The target is a nonstructural protein, or possibly one domain of it, from an unclassified member of the Microviridae, a family of small DNA bacteriophages. The site on it combines strands, a loop and parts of helices, and the binder is a 114-residue nanobody.

Target sequence: MKHVVCAVRDSAMGAYMRPFFVPSTGMAVRSFSDEVNRKGEDNAIASHPEDYEIWHVADFDDVSGAFVSPDVGCVRLARAKDLVKEAL

Starting nanobody: QVQLVETGGGLVQPGGSLRLSCTASGFTVYLNVMTWYRQAPGKQRELVAVIDAREGSTNYTDSVRGRFTISRDNTKNMVYLQMNSLKPEDTAVYYCNVYLGDSWGQGTQVTVSS

Computed backbone of the complex, before any changes:
Amino acid sequence: MKHVVCAVRDSAMGAYMRPFFVPSTGMAVRSFSDEVNRKGEDNAIASHPEDYEIWHVADFDDVSGAFVSPDVGCVRLARAKDLVKEAL
Amino acid sequence: QVQLVETGGGLVQPGGSLRLSCTASGFTVYLNVMTWYRQAPGKQRELVAVIDAREGSTNYTDSVRGRFTISRDNTKNMVYLQMNSLKPEDTAVYYCNVYLGDSWGQGTQVTVSS
């Protein structure tokens, strides 16, 4: 079985934050969108959406134990600035 | 119901060019990461090109970088693959899809031979 591995990228630093497993890339985008729009405390992503992106970086094969990158390299799924919801 | 219809394939000589088209329905191309895959006989389907949702940044496998260009027309809900400097190893059935999507069209055959 292959497990989706995603990471948030900080484009101001040019680096990926600690990767995480997620059931699907769609779930990664949904969770990231929720974090972008979460009000309150220390939330760098919500504060600087121009600097953060959600990426698919690998799949983990639980039979072989291998992490395998997408053939094109890491794939950007969304930018935080495109997921900010406007107040109505 | 997601539908993808690929067209524009054909027989071409090495060094030639083709432009593939993908008509998408059931979802909005602009809001999705769109891809082209190919499958040669006896091989697994492989990703060759990707275009990001909204911004439209592109990326490619090393085997096609500099020769293939993915693009889209958001008003027609279409995705394209411009293939230049074609080689015999580019011979395959080409498919468009949403990134990691599980609904597939029939594909379009590209054959590069003398």

Residues are numbered sequentially along each chain, not by an antibody scheme. The target's strands supply His56, Val75, Arg76, Leu77 and Arg79 to the site, its loop supplies Pro70, Asp71, Val72 and Cys74, and its helices supply Thr25, Lys81 and Asp82. At the start, the nanobody's CDR2 faces the two arginines, its CDR1 and CDR3 reach Leu77, and its framework rests against the loop.

All structures and binding effects described here are computed rather than measured. Each round makes one or more swaps in the parent sequence, meaning the best nanobody so far, and is judged against it.

## Round 1: Y99I

Y99I, in CDR3, gives a much poorer predicted binder. The binder's Tyr99 hydrogen-bonds to target His56 and packs against His56, Val75 and Leu77. With isoleucine, no reliable pose emerges. This shorter side chain has neither a ring nor a polar group, so it probably cannot do either job as tyrosine does. The parent sequence stays.

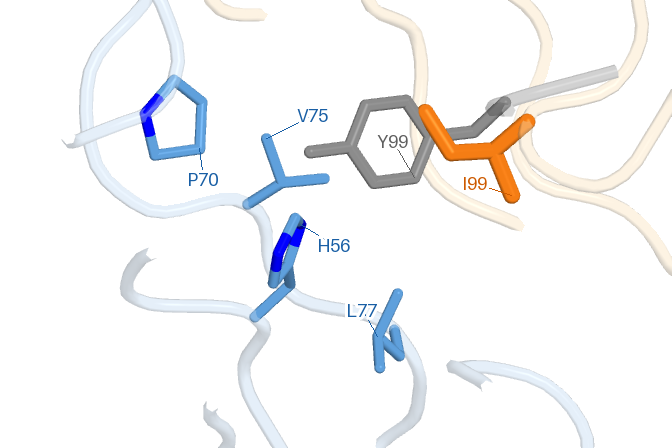
Y99I laid onto the parent's pose, with the old side chain gray, the new one orange, and target His56, Pro70, Val75 and Leu77 blue. These views use one predicted model apiece and draw its polar contacts as dashes; the text follows the consensus of the predictions, so the two can differ.

## Round 2: Y99H

Y99H is computed to be unfavorable, though less severely than isoleucine. Again the complex cannot be modelled with confidence. Histidine offers a ring and can form hydrogen bonds, but it may be too short to reach target His56 while covering Val75 and Leu77. Tyr99 is retained.

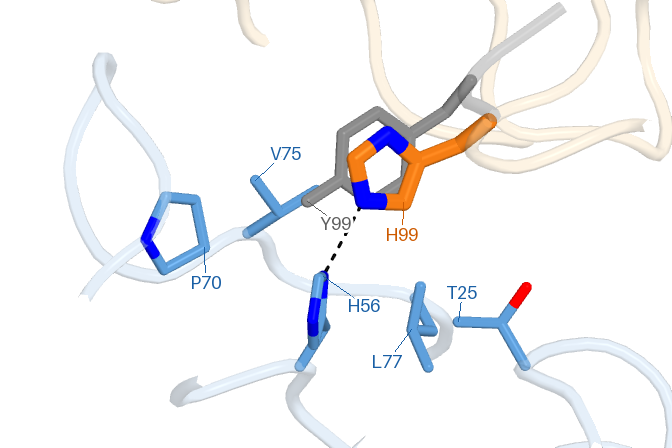
Y99H beside target Thr25, His56, Pro70, Val75 and Leu77.

## Round 3: S57D and L100T

Together, S57D in CDR2 and L100T in CDR3 are predicted to boost binding. Ser57 offered a hydrogen bond to target Arg76, whereas Asp57 forms salt bridges with both Arg76 and Arg79, a natural match for this positive patch. Leu100 only grazed target Thr25 and His56, while Thr100 hydrogen-bonds to Thr25. The binder's Glu55 also trades its salt bridge with target Arg76 for one with Lys81. Either swap could account for the gain, and both enter the parent sequence.

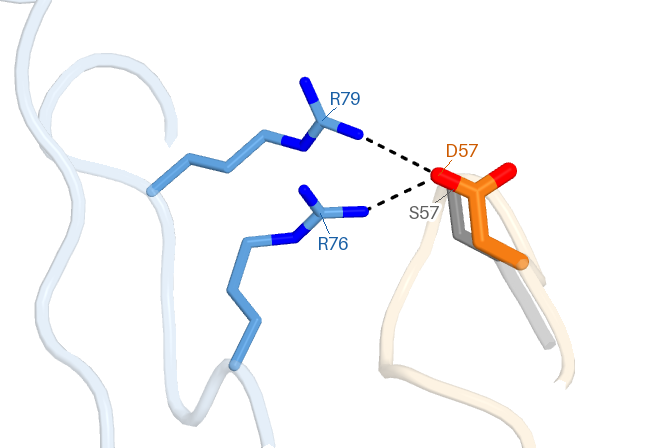
S57D with target Arg76 and Arg79.

## Round 4: E55K

E55K, in CDR2, is expected to reduce affinity sharply. Glu55 lies against target Arg79 and forms salt bridges with Arg79 and Lys81, although it also sits near the like-charged Asp82. The lysine variant has no dependable pose. Placing a positive charge beside two positive partners likely costs more than any attraction to Asp82 returns. The swap is dropped.

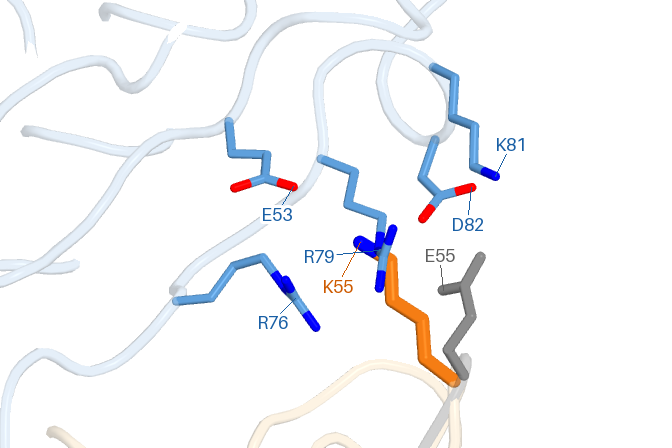
E55K laid onto the parent's pose, near target Glu53, Arg76, Arg79, Lys81 and Asp82.

## Round 5: Y99F

Y99F is predicted to diminish binding greatly, and its placement on the target is uncertain. Phenylalanine keeps the ring and removes only the hydroxyl, which suggests that the hydrogen bond to target His56 matters and that packing on Val75 and Leu77 is insufficient alone. Histidine's milder loss would fit a need for a polar group here. The parent sequence keeps tyrosine.

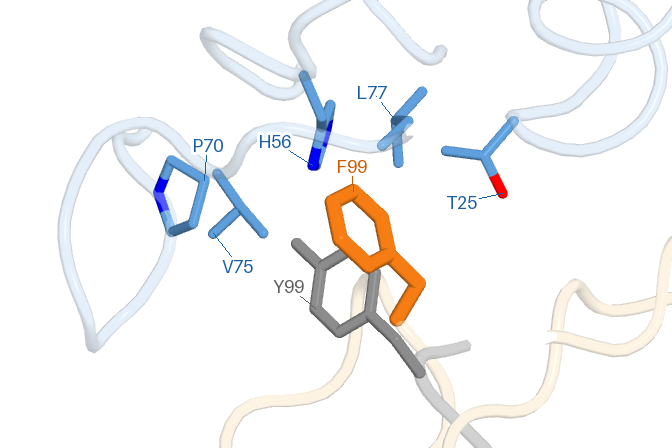
Y99F among target Thr25, His56, Pro70, Val75 and Leu77.

## Round 6: D52E

With D52E in CDR2, the nanobody is a better predicted binder. Asp52 already made a salt bridge with target Arg76, and Glu52 preserves it while also packing against that arginine. The extra methylene seems to add contact without giving up the charge. Although framework Thr61 loses its packing on target Val72, the swap is carried forward.

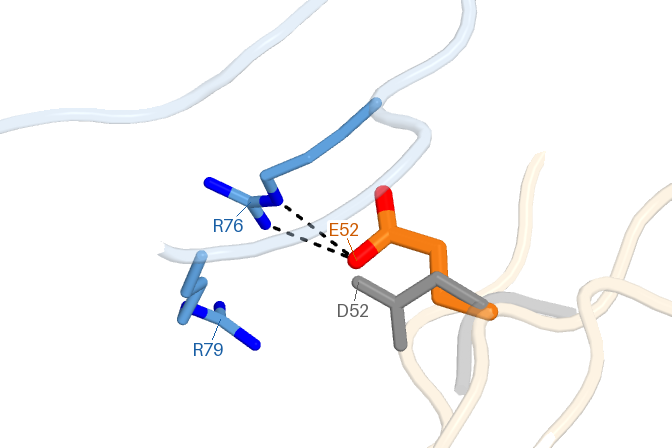
D52E with target Arg76 and Arg79.

## Round 7: Y30R, V33I, T100Q and G101D

Y30R and V33I in CDR1, combined with T100Q and G101D in CDR3, are computed to be favorable. Ile33 packs on target Leu77 as valine did, with a little more hydrophobic bulk. Gln100 rests against target Thr25 in place of threonine's hydrogen bond. Binder positions 30 and 101 make no lasting contact before or after.

In the framework, the backbone of Leu47 gains a hydrogen bond to target Asp71, and Thr61 returns to target Val72. No single swap can be credited, and all four join the parent sequence.

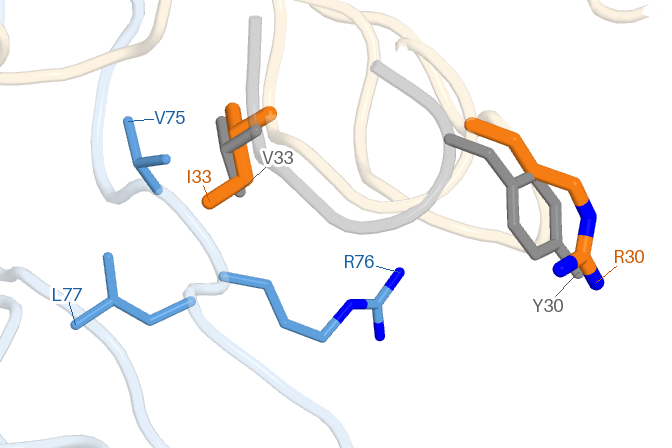
V33I and Y30R, with target Val75, Arg76 and Leu77.

## Round 8: E55A

E55A is expected to reduce affinity. Alanine merely brushes target Arg76 and Arg79, giving up glutamate's salt bridges to Arg79 and Lys81. The binder's Asp57 loses its own bridge to Arg79 too, so Glu55 may help organize the surrounding charge pairs. The parent sequence is unchanged.

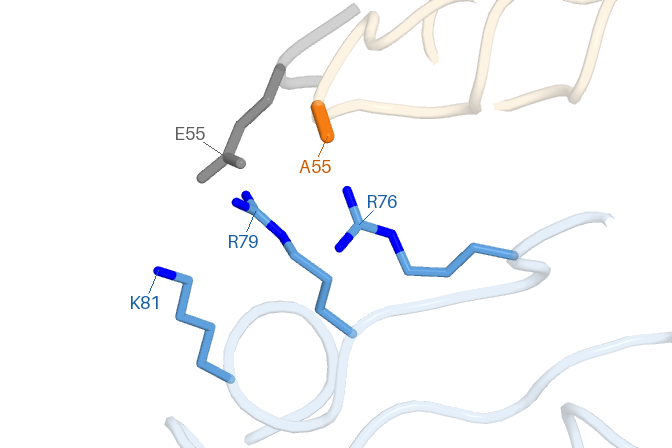
E55A near target Arg76, Arg79 and Lys81.

## Round 9: I33R, E52P, R54Q and N59V

The combination of I33R, E52P, R54Q and N59V yields a far poorer predicted binder, with no trustworthy pose. In the parent sequence, Ile33 packs on target Leu77, Glu52 pairs with Arg76, Arg54 leans on Asp82, and Asn59 hydrogen-bonds to the backbone of Val72. The swaps put a charge at a hydrophobic contact, remove both CDR2 charges, and take away asparagine's amide. Any of these could be responsible, and none is kept.

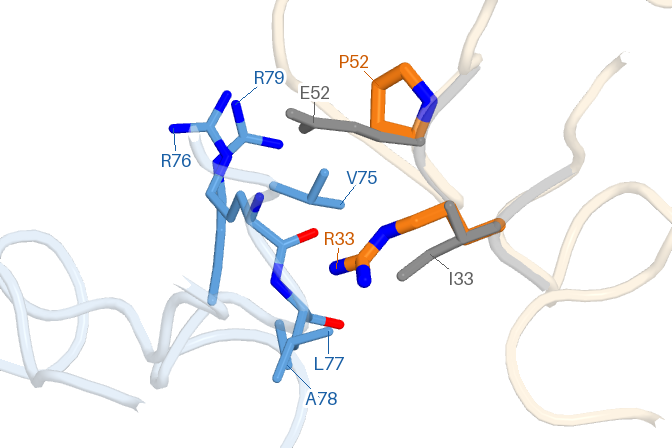
I33R and E52P laid onto the parent's pose, with target Val75, Arg76, Leu77, Ala78 and Arg79.

## Round 10: N59M and Q100F

Pairing N59M in CDR2 with Q100F in CDR3 is computed to be strongly unfavorable. Met59 packs on target Val72 and Gly73 but lacks asparagine's hydrogen bond to the Val72 backbone. Phe100 keeps the contact with target Thr25 and adds Leu77. The binder's Leu47 also loses its hydrogen bond to target Asp71. Broader hydrophobic contact apparently fails to repay the lost polar anchoring, though the swaps cannot be separated. Both are discarded.

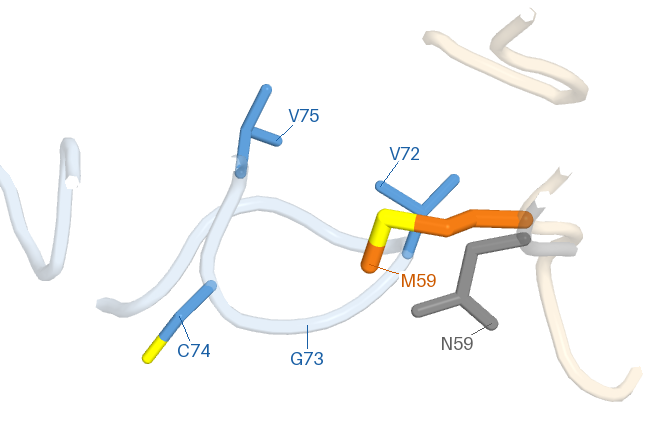
N59M against target Val72, Gly73, Cys74 and Val75.

## Round 11: E52Y, R54Y, D57N and Q100F

E52Y, R54Y, D57N and Q100F together are predicted to diminish binding severely, leaving no credible pose. Glu52 and Asp57 supplied the acids facing target Arg76, with Asp57 also reaching Arg79, and neutral replacements cannot form those salt bridges. That is a plausible cause, but the new rings at binder positions 54 and 100, formerly against target Asp82 and Thr25, may contribute. The parent sequence stands.

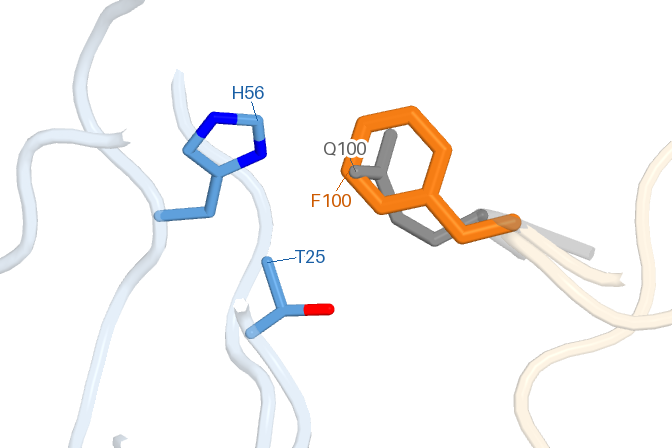
Q100F laid onto the parent's pose, beside target Thr25 and His56.

## Round 12: I33T and E55D

A large drop in affinity is expected from I33T with E55D, and no pose can be assigned confidently. Threonine makes the contact with target Leu77 smaller and more polar. Aspartate keeps glutamate's charge but may fall short of target Arg79 and Lys81. Each swap looks modest, and it is unclear which costs more. Neither is adopted.

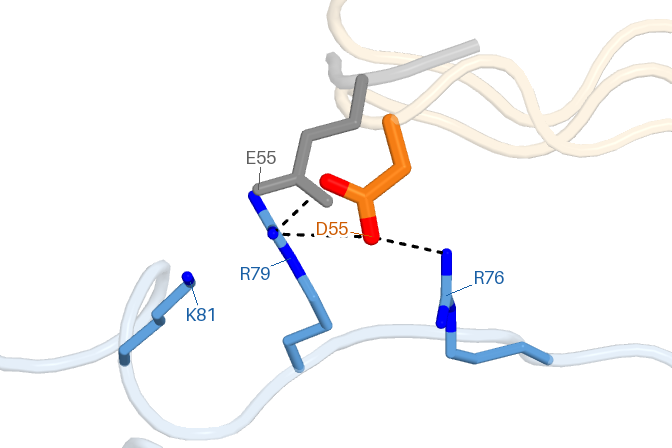
E55D with target Arg76, Arg79 and Lys81.

## Round 13: R54F and Q100L

Combining R54F with Q100L makes a much poorer predicted binder. Phe54 still packs on target Asp82 and Leu100 on Thr25, but the hydrogen bond from the binder's Leu47 to target Asp71 disappears. Both swaps set nonpolar groups against polar target residues, which may be a poor fit even where contact persists. The pair is set aside.

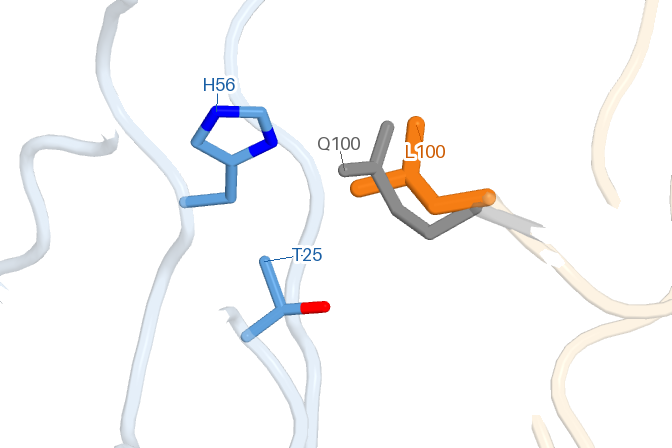
Q100L beside target Thr25 and His56.

## Round 14: E55R

E55R is computed to be highly unfavorable. Arginine still lies against target Arg79, but glutamate's salt bridges give way to like charges close to Arg79 and Lys81. Lysine and arginine both fare worse than alanine here, which suggests that repulsion adds a penalty beyond losing the attraction. Glu55 stays.

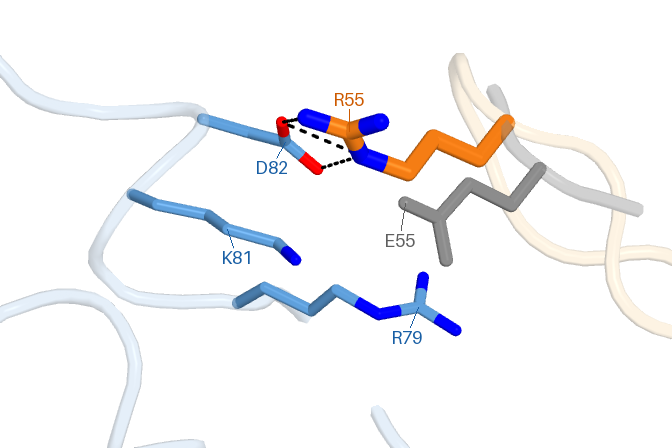
E55R near target Arg79, Lys81 and Asp82.

## Round 15: R54F

On its own, R54F is predicted to diminish binding substantially, so it could suffice to explain round 13. Both arginine and phenylalanine pack on target Asp82, and the contacts do not explain the loss. One possibility is that a positive side chain suits this acidic neighbor even without a steady salt bridge. Arg54 is retained.

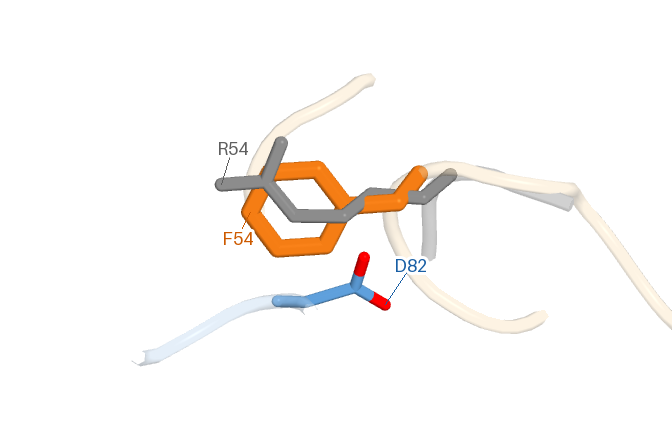
R54F against target Asp82.

## Round 16: E52D

Reverting with E52D is expected to reduce affinity. Aspartate holds the salt bridge to target Arg76 but no longer packs against it. This mirrors round 6 in a different sequence background and supports the idea that length matters as well as charge. The parent sequence keeps Glu52.

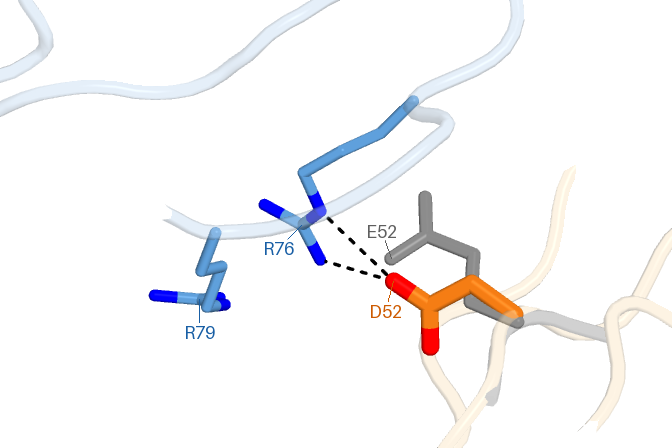
E52D with target Arg76 and Arg79.

## Round 17: Q100L

Q100L alone gives a poorer predicted binder. Leucine packs on target Thr25 just as glutamine does, so the contacts offer no clear cause. A polar side chain may simply be more comfortable beside the threonine hydroxyl. The swap is not taken up.

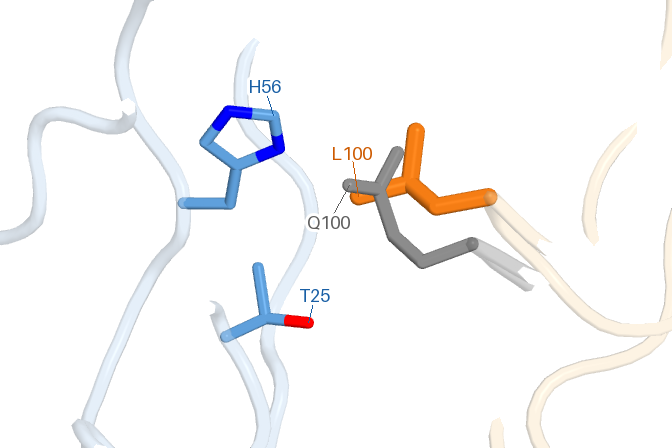
Q100L with target Thr25 and His56.

## Round 18: E55Y and D57E

Taken together, E55Y and D57E are computed to be very unfavorable. Tyr55 packs on target Arg79 and Asp82 and hydrogen-bonds to Asp82, but forfeits the salt bridges to Arg79 and Lys81. Glu57 maintains aspartate's bridges to target Arg76 and Arg79.

Elsewhere, the binder's Ile33 gains contact with target Val75, and its Arg54 forms a salt bridge with Asp82. However, its Glu52 disengages from target Arg76 and its Leu47 loses the hydrogen bond to Asp71. The new contacts seem not to offset the disrupted ones, and neither swap is kept.

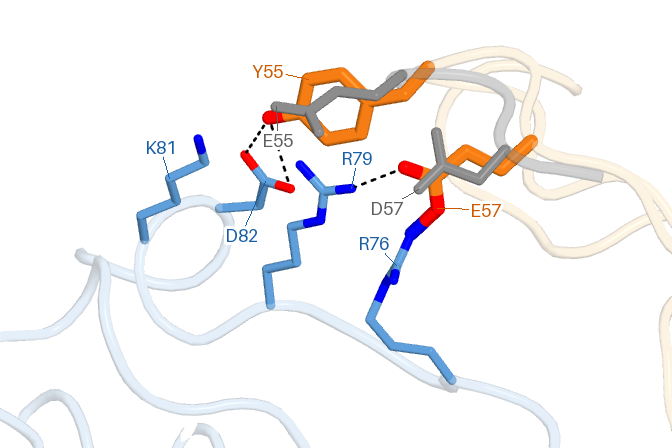
E55Y and D57E among target Arg76, Arg79, Lys81 and Asp82.

## Round 19: I33P, E52S, D57N and Q100I

The set I33P, E52S, D57N and Q100I is expected to reduce affinity greatly, and no convincing pose is found. As in round 11, both acids facing target Arg76 are neutralized. Proline may also distort CDR1 where it meets target Leu77, and isoleucine puts a nonpolar group by Thr25. The causes cannot be separated, and the parent sequence remains.

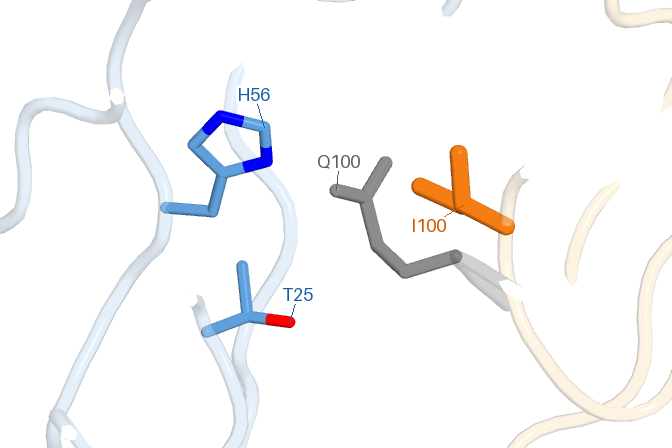
Q100I laid onto the parent's pose, near target Thr25 and His56.

## What this target wants from a binder

The best design is the one from round 7, carrying Y30R, V33I, D52E, S57D, L100Q and G101D relative to the start. It is a far better predicted binder than the starting nanobody, and its interface is modelled with confidence.

Final sequence: QVQLVETGGGLVQPGGSLRLSCTASGFTVRLNIMTWYRQAPGKQRELVAVIEAREGDTNYTDSVRGRFTISRDNTKNMVYLQMNSLKPEDTAVYYCNVYQDDSWGQGTQVTVSS

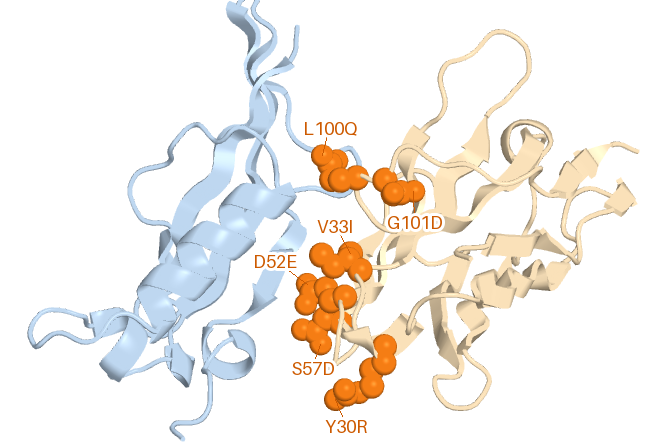
The whole final complex, with the target pale blue, the binder pale orange, and side chains that differ from the start as orange spheres.

The predictions favor an acidic CDR2 facing target Arg76, Arg79 and Lys81. Binder position 52 does better with glutamate than aspartate, and position 55 does best with glutamate. Asp57 bridges both arginines, though it was never tested alone. In CDR3, the predictions favor Tyr99, whose ring and hydroxyl suit target His56, Val75 and Leu77.

Around these, they prefer arginine to phenylalanine at binder position 54, beside target Asp82, and glutamine to leucine at position 100, beside Thr25. Less direct evidence supports a hydrophobic residue at 33 against target Leu77, and keeping Leu47, Asn59 and Thr61 on the target loop at Asp71 and Val72.

The predictions argue against a positive charge at binder position 55, stripping the acids from CDR2, replacing Tyr99, and trading polar contacts for hydrophobic bulk.